A phenylalanine, the second of two side by side, closes a helix in the target, an Arm DNA-binding domain-containing protein from the Bacteroidota/Chlorobiota group. An 89-residue helical minibinder is modelled against that helix. All structures here, and every call on whether binding rises, falls or holds, come from computation rather than measurement.

Target sequence: METTIKIFLRTDNTNIDGSNMLYLLFTSKRKLKKISLGINVKAKDWDANKTKVKKSDIGYLRKNKYLRAYHEKAQKIIDKYFFEDIPLSVNEFERNFKNNS

Starting binder: HITLEDLDAHADFFVDSVLALRRGLDGKVDREALRSLAAQVEEFGKGFQVQVRRLKRRGVDASEVDAVEKKQLQRFAAALAAIAAKLAQ

A model of the two together, with the target as the first chain:
Amino acid sequence: METTIKIFLRTDNTNIDGSNMLYLLFTSKRKLKKISLGINVKAKDWDANKTKVKKSDIGYLRKNKYLRAYHEKAQKIIDKYFFEDIPLSVNEFERNFKNNS
Amino acid sequence: HITLEDLDAHADFFVDSVLALRRGLDGKVDREALRSLAAQVEEFGKGFQVQVRRLKRRGVDASEVDAVEKKQLQRFAAALAAIAAKLAQ
Repeated sequence: METTIKIFLRTDNTNIDGSNMLYLLFTSKRKLKKISLGINVKAKDWDANKTKVKKSDIGYLRKNKYLRAYHEKAQKIIDKYFFEDIPLSVNEFERNFKNNS
Repeated sequence: HITLEDLDAHADFFVDSVLALRRGLDGKVDREALRSLAAQVEEFGKGFQVQVRRLKRRGVDASEVDAVEKKQLQRFAAALAAIAAKLAQ
């Protein structure tokens, strides 16, 4: 598998309130890029197996809606470049992922 | 040019992503998200079959293309069934 996406909780830099930032990891051809999603959650409220924020987090509905939207956006970029047979570098992915259009 | 191996691997990646997203969705509160996910599988399947036809037109061995197509269509159908099973809860 040359291309992967994963949403993960980065636990090596914890906010003052004890929360951690969620990131999207994009991997292609042995290169990777970690992109901040701007969503904070405490480790106890993160379900890594289901890739979702638990109901114990007061904002879980909104956070999970954004996480699904981000994953869908990432998948659409990857699928588009694949079917158009255009190379997709980690930097090009990041540019597209952060673009609002 | 998209190779048969590339098409097969990308379909594997797509199906794995769909199943991962489905795993986190609840059949009662996430119904629109589940329907959207099913629509994505159907749309991907259409693009996949276009590429199958292109591979055959380019002379890629038909039996090898058919084997990949059969496998991946079964995986797409299984993913749709798994989504439908959650919606039926």

Mutations are always in the binder, and target residues are marked as such. Each candidate is made from and compared with the current lead, initially the starting binder. Its mutations carry forward only if it takes the lead.

## Candidate 1

Q40I + F44I alters binder helix 2, where Q40 hydrogen-bonds to target E72 and F44 rests against target D79 and F83. Calculations indicate that the pair strongly disfavors complex formation. No reliable binding mode emerges, possibly because isoleucine replaces neither the hydrogen bond nor the aromatic surface.

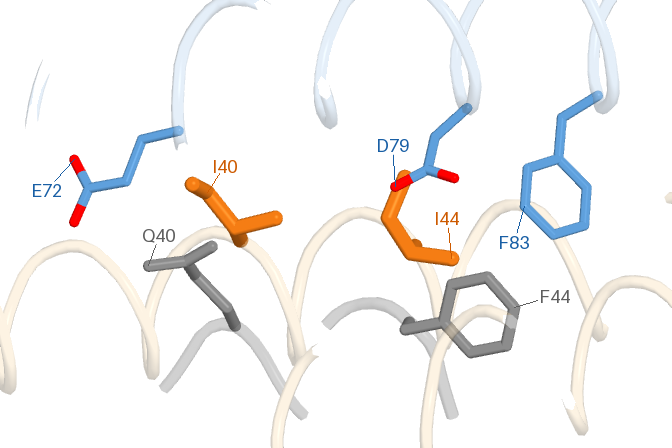
Q40I + F44I near target E72, D79 and F83, with old side chains gray, new ones orange and target residues blue. Throughout, dashed lines are the polar contacts of just the one model drawn; the text follows the consensus of the predictions, so the two can differ.

## Candidate 2

G24F + F44E changes a helix 1 glycine whose backbone hydrogen-bonds to target K52, along with the ring beside target D79 and F83. Carrying both, the binder is predicted to be badly impaired in binding. Its placement is uncertain, but glutamate near target D79 could bring charge repulsion.

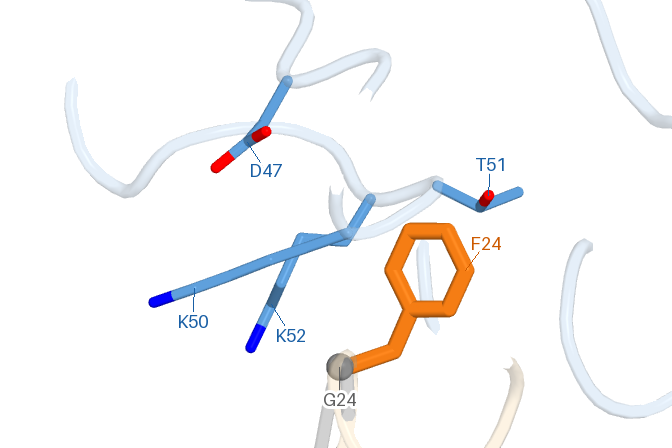
G24F overlaid on the lead's pose, with target D47, K50, T51 and K52.

## Candidate 3

R23L + F48E replaces R23 in helix 1, which grazes target N49 and K50, and F48 in helix 2, which grazes target F83. As a result, predicted affinity drops sharply. The complex cannot be placed reliably, and such faint original contacts do not explain why.

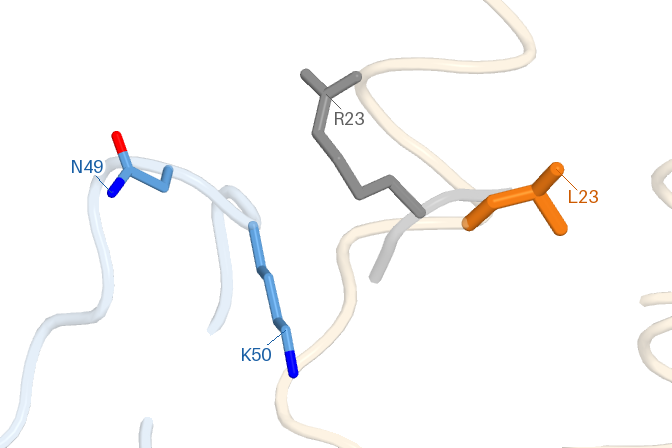
R23L overlaid on the lead's pose, with target N49 and K50.

## Candidate 4

H10W + F13Q falls in helix 1. H10 contacts target I78 and F82 and hydrogen-bonds to target D79, while F13 spans target M1, T3, T4, I5, Q75 and I78. Calculations indicate that the pair disfavors binding. W10 keeps the histidine's contacts, but Q13 only brushes target T3 and T4. Binder F14 and S17 lose target Q75, suggesting that the helix sits differently.

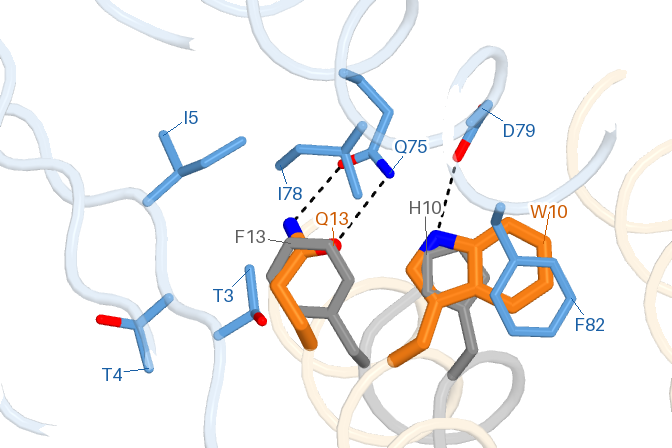
H10W + F13Q with target T3, T4, I5, Q75, I78, D79 and F82.

## Candidate 5

F13Y + F14D changes the same broadly contacting F13 and its neighbor, which lies against target Q75. With these mutations, modelled binding is severely impaired. No dependable arrangement is found; trading a ring for a charge at 14 may disturb helix packing.

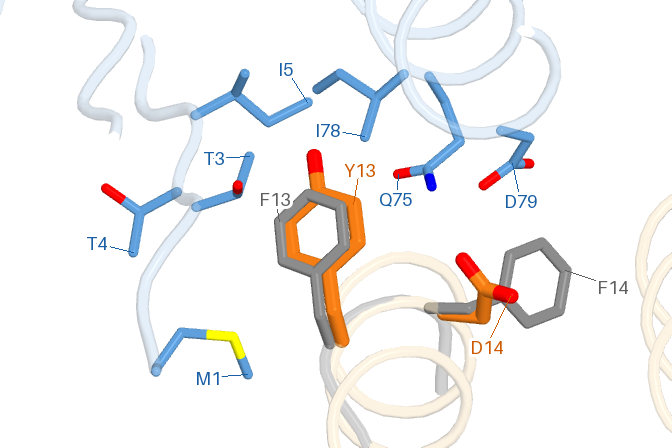
F13Y + F14D overlaid on the lead's pose, with target M1, T3, T4, I5, Q75, I78 and D79.

## Candidate 6

L21V + Q51Y replaces L21 in helix 1, against target H71, and Q51 in helix 2, against target F83. Predicted affinity holds about level, and the lead stays. Y51 keeps target F83 and hydrogen-bonds to target D85, which also gains salt bridges from binder R54 and R58. However, V21 loses steady contact and binder H1 loses its bond to target D85, so gains and losses may cancel.

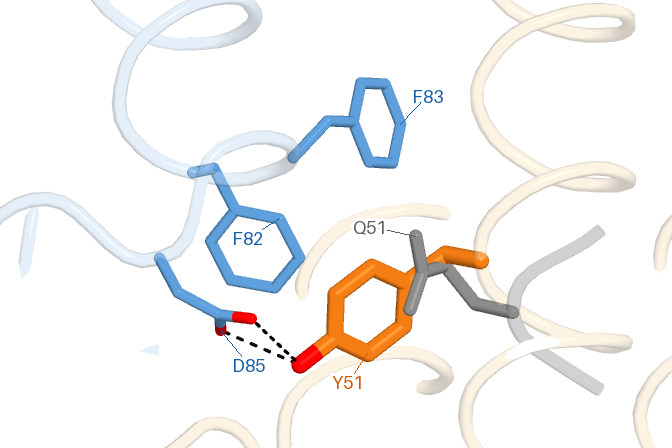
Q51Y with target F82, F83 and D85.

## Candidate 7

I2R + F44V changes I2, in the N-terminal loop against target F82, F83 and D85, and F44, beside target D79 and F83. Calculations indicate that this heavily disfavors the complex. The binder finds no convincing position, plausibly because both mutations strip hydrophobic cover from the target's phenylalanines.

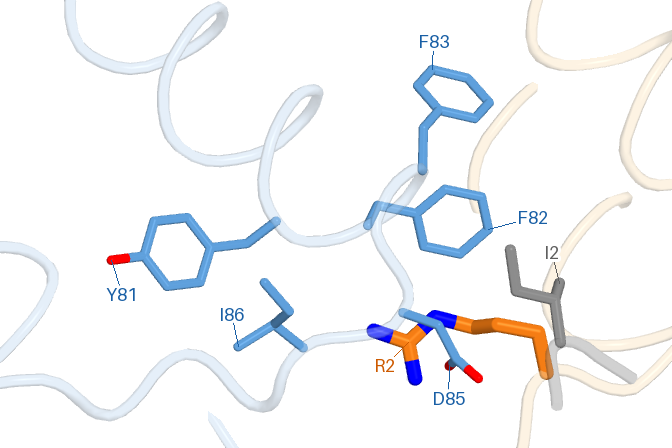
I2R with target Y81, F82, F83, D85 and I86.

## Candidate 8

H10E + F48Y replaces the histidine bonded to target D79 and the ring at the fringe of target F83. Carrying the pair, the binder is expected to bind far more weakly. The geometry is unresolved, though E10 would set an acid against target D79 where a hydrogen-bond partner stood.

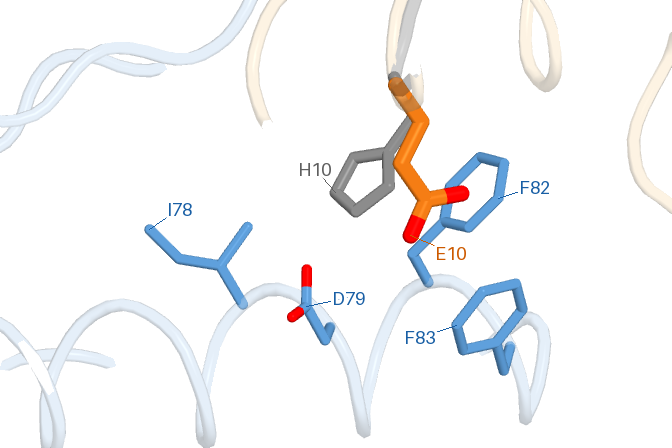
H10E overlaid on the lead's pose, with target I78, D79, F82 and F83.

## Candidate 9

S17R + L21E changes two helix 1 residues: S17 hydrogen-bonds to target Q75, and L21 leans on target H71. As a result, computed affinity decreases. R17 bonds to both target residues, but E21 only skims target R68 and H71, and binder H10 and F13 shed contacts. The extra hydrogen bond apparently does not repay the lost packing.

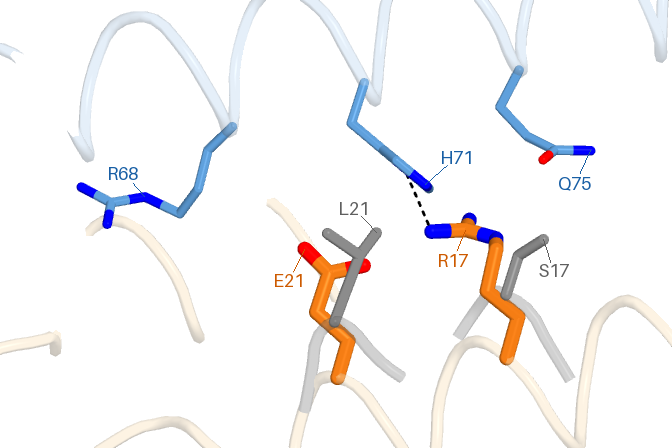
S17R + L21E with target R68, H71 and Q75.

## Candidate 10

L7M + D12W alters helix 1 at L7, which contacts target F82, and D12, which has no steady partner. Calculations indicate that the pair strongly disfavors association. With no trustworthy model of the complex, the cause is unclear.

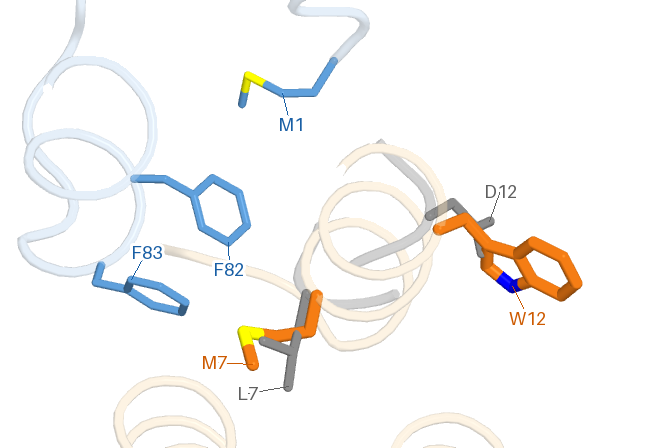
L7M + D12W with target M1, F82 and F83.

## Candidate 11

I2M + L21D replaces the hydrophobic residues against target F82, F83 and D85 at one end of the site and target H71 toward the other. With both, the binder is greatly impaired in predicted binding. Its position is undetermined; aspartate, short, charged and a poor helix former, may be an unsuitable substitute for leucine.

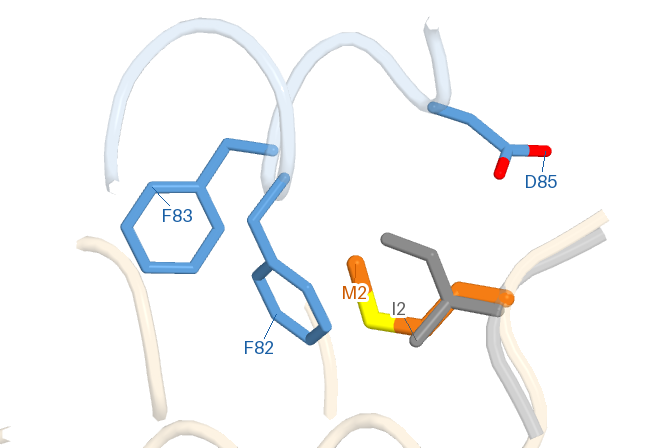
I2M overlaid on the lead's pose, with target F82, F83 and D85.

## Candidate 12

L25A + F48W changes a loop leucine lying against target R68 and the phenylalanine grazing target F83. Expected affinity falls. W48 makes fuller contact with target F83, but binder I2 loses it, and A25 hardly reaches target R68. The larger ring may merely displace an existing contact.

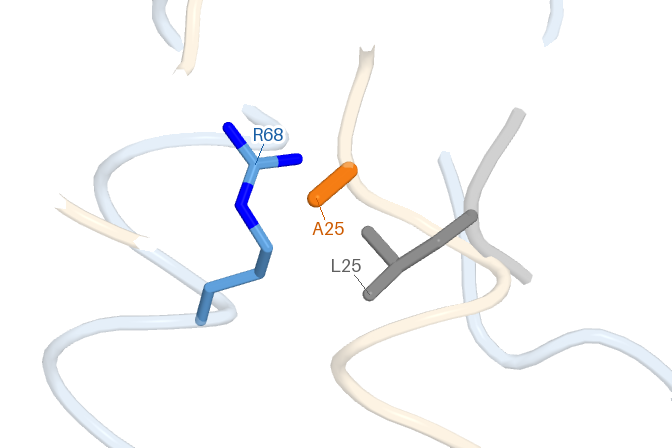
L25A with target R68.

## Candidate 13

F13Q + S17V replaces the ring spanning the target's N-terminus, Q75 and I78, and the serine bonded to target Q75. Calculations indicate that the pair favors complex formation, and it becomes the current lead. Q13 hydrogen-bonds to the backbone of target T3, while V17 lightly touches target H71 and Q75. Binder D30 gains a salt bridge to target K52, though Q40 loses its bond to target E72. Glutamine may suit the exposed strand backbone, but F13Q also appeared in the weaker candidate 4, so context seems to matter.

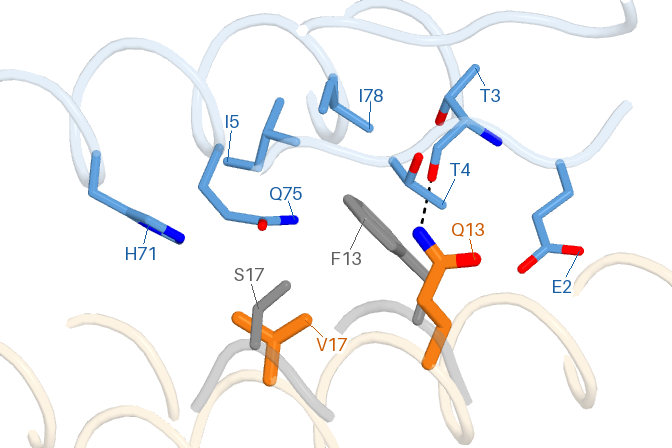
F13Q + S17V with target E2, T3, T4, I5, H71, Q75 and I78.

## Candidate 14

F48I + R54D changes two helix 2 residues that only brush target F83. Carrying them, the binder is predicted to be severely impaired. I48 still brushes that ring and D54 has no steady contact, differences too small to explain the result. F48 may support the binder's own fold, or D54 may be repelled by the acidic target surface.

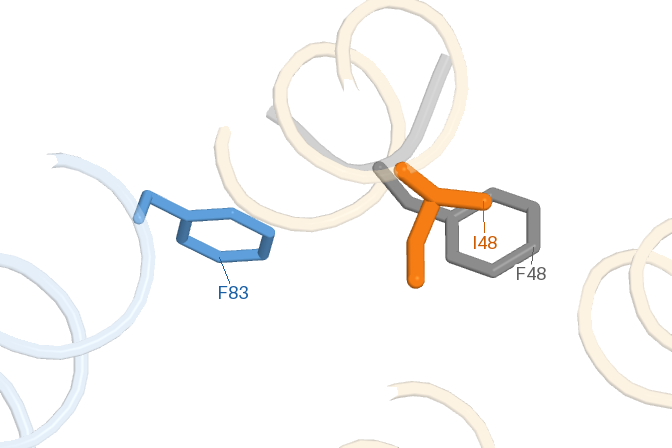
F48I with target F83.

## Candidate 15

I2M + V17R replaces I2, against target F82, F83 and D85, and V17, lightly touching target H71 and Q75. As a result, modelled affinity decreases. M2 keeps target F82 and makes a backbone bond to target D85, but misses target F83. R17 bonds to target Q75, while binder D30 loses its salt bridge to target R68. Those two losses may outweigh the new bonds.

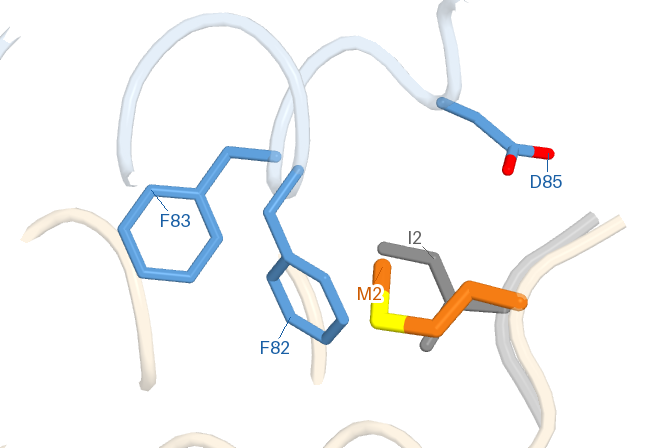
I2M with target F82, F83 and D85.

## Candidate 16

Q40Y + G47H alters helix 2, where Q40 rests on target E72 and G47 scarcely reaches target F83. Calculations indicate that the pair favors binding, and it takes the lead. Y40 lies along target K76 and hydrogen-bonds to target D79, and H47 sits against target F83. Binder V17 settles onto target H71 and Q75, although a few other contacts lapse. Both rings probably fill space that the smaller residues left open.

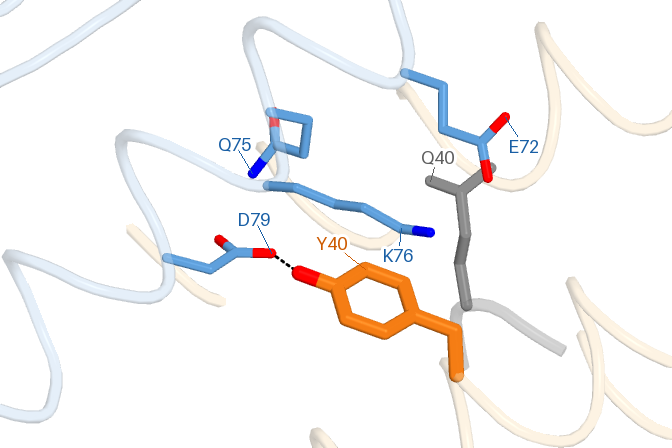
Q40Y with target E72, Q75, K76 and D79.

## Candidate 17

L21V + R23L changes L21, now against target R68, H71 and E72, and R23, against target K50. With these, the binder is essentially unchanged in predicted binding, and the lead stays. Both new side chains keep the same partners, suggesting that nonpolar contact is sufficient here.

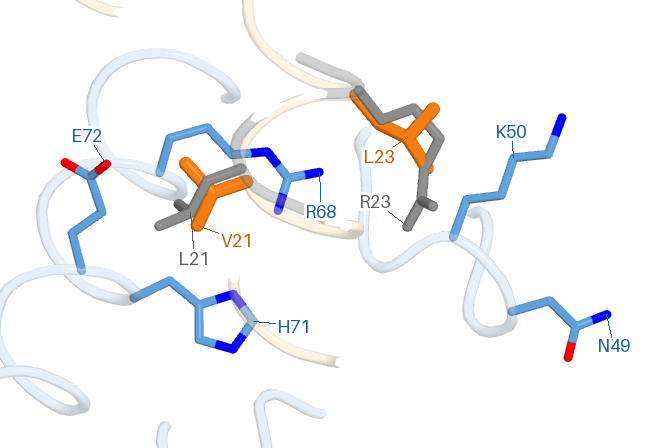
L21V + R23L with target N49, K50, R68, H71 and E72.

## Candidate 18

G24E + F48R replaces the glycine whose backbone now bonds to target R68 and the ring at the edge of target F83. Computed affinity declines. E24 touches target R68 without a salt bridge or the backbone bond, and R48 remains peripheral. Losing that bond, or putting a charge at 48, could be responsible.

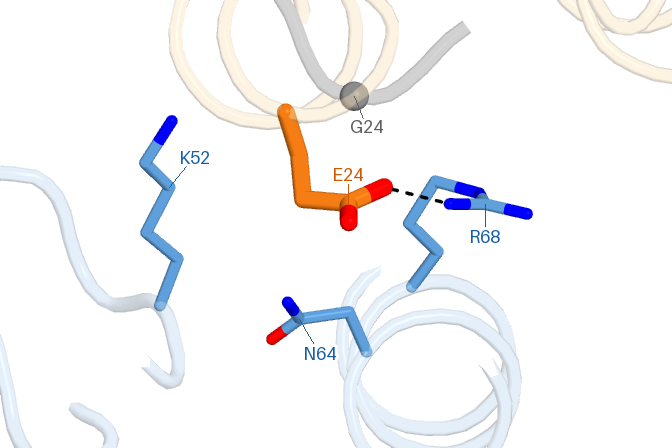
G24E with target K52, N64 and R68.

## Candidate 19

A9E + A33E changes A9 in helix 1, which grazes target M1, and A33 in helix 2, which now has no steady partner. Calculations indicate that the pair favors the complex, and it becomes the lead. E33 forms a salt bridge with target R68, while E9 only skims target M1 and E2. Binder Q13 adds a bond to target Q75, and Y40 reaches target E72. The charge pairing is a plausible cause, though neither mutation was tried alone.

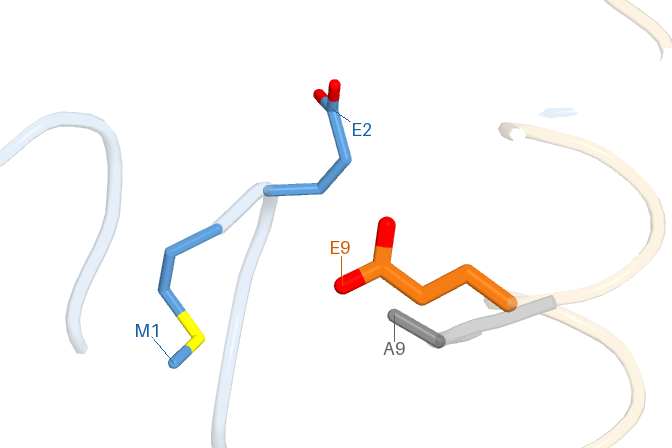
A9E with target M1 and E2.

## What the target wants

Candidate 19 is the best design overall. It carries A9E + F13Q + S17V + A33E + Q40Y + G47H and is predicted to bind far better than the start, with a confidently modelled interface.

Final binder: HITLEDLDEHADQFVDVVLALRRGLDGKVDREELRSLAAYVEEFGKHFQVQVRRLKRRGVDASEVDAVEKKQLQRFAAALAAIAAKLAQ

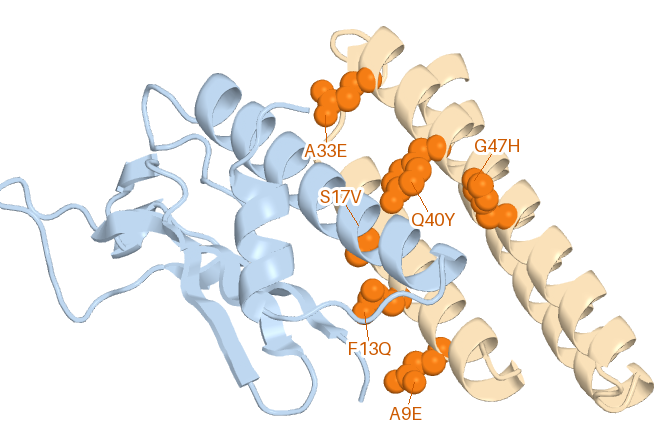
The final complex, with the target pale blue, the binder pale orange and side chains that differ from the start as orange spheres.

The predictions favor hydrophobic and aromatic cover over target F82 and F83, supplied by binder I2, L7, F44 and H47. They favor rings that can donate a hydrogen bond to target D79, as binder H10 and Y40 do. Further along, the favored set is glutamine at 13 for the target's T3 backbone and Q75, valine at 17, and leucine or valine at 21 against target H71. Target R68 is best met by glutamate at 33, with binder G24 and L25 retained.

Mutations always came in pairs, so individual blame is uncertain. Still, the predictions argue against acids at binder positions 10 and 44 near target D79, acids at 21 and arginine at 17. Every candidate that replaced binder I2, G24, F44 or F48 also fared worse, even though F48 makes little contact with the target.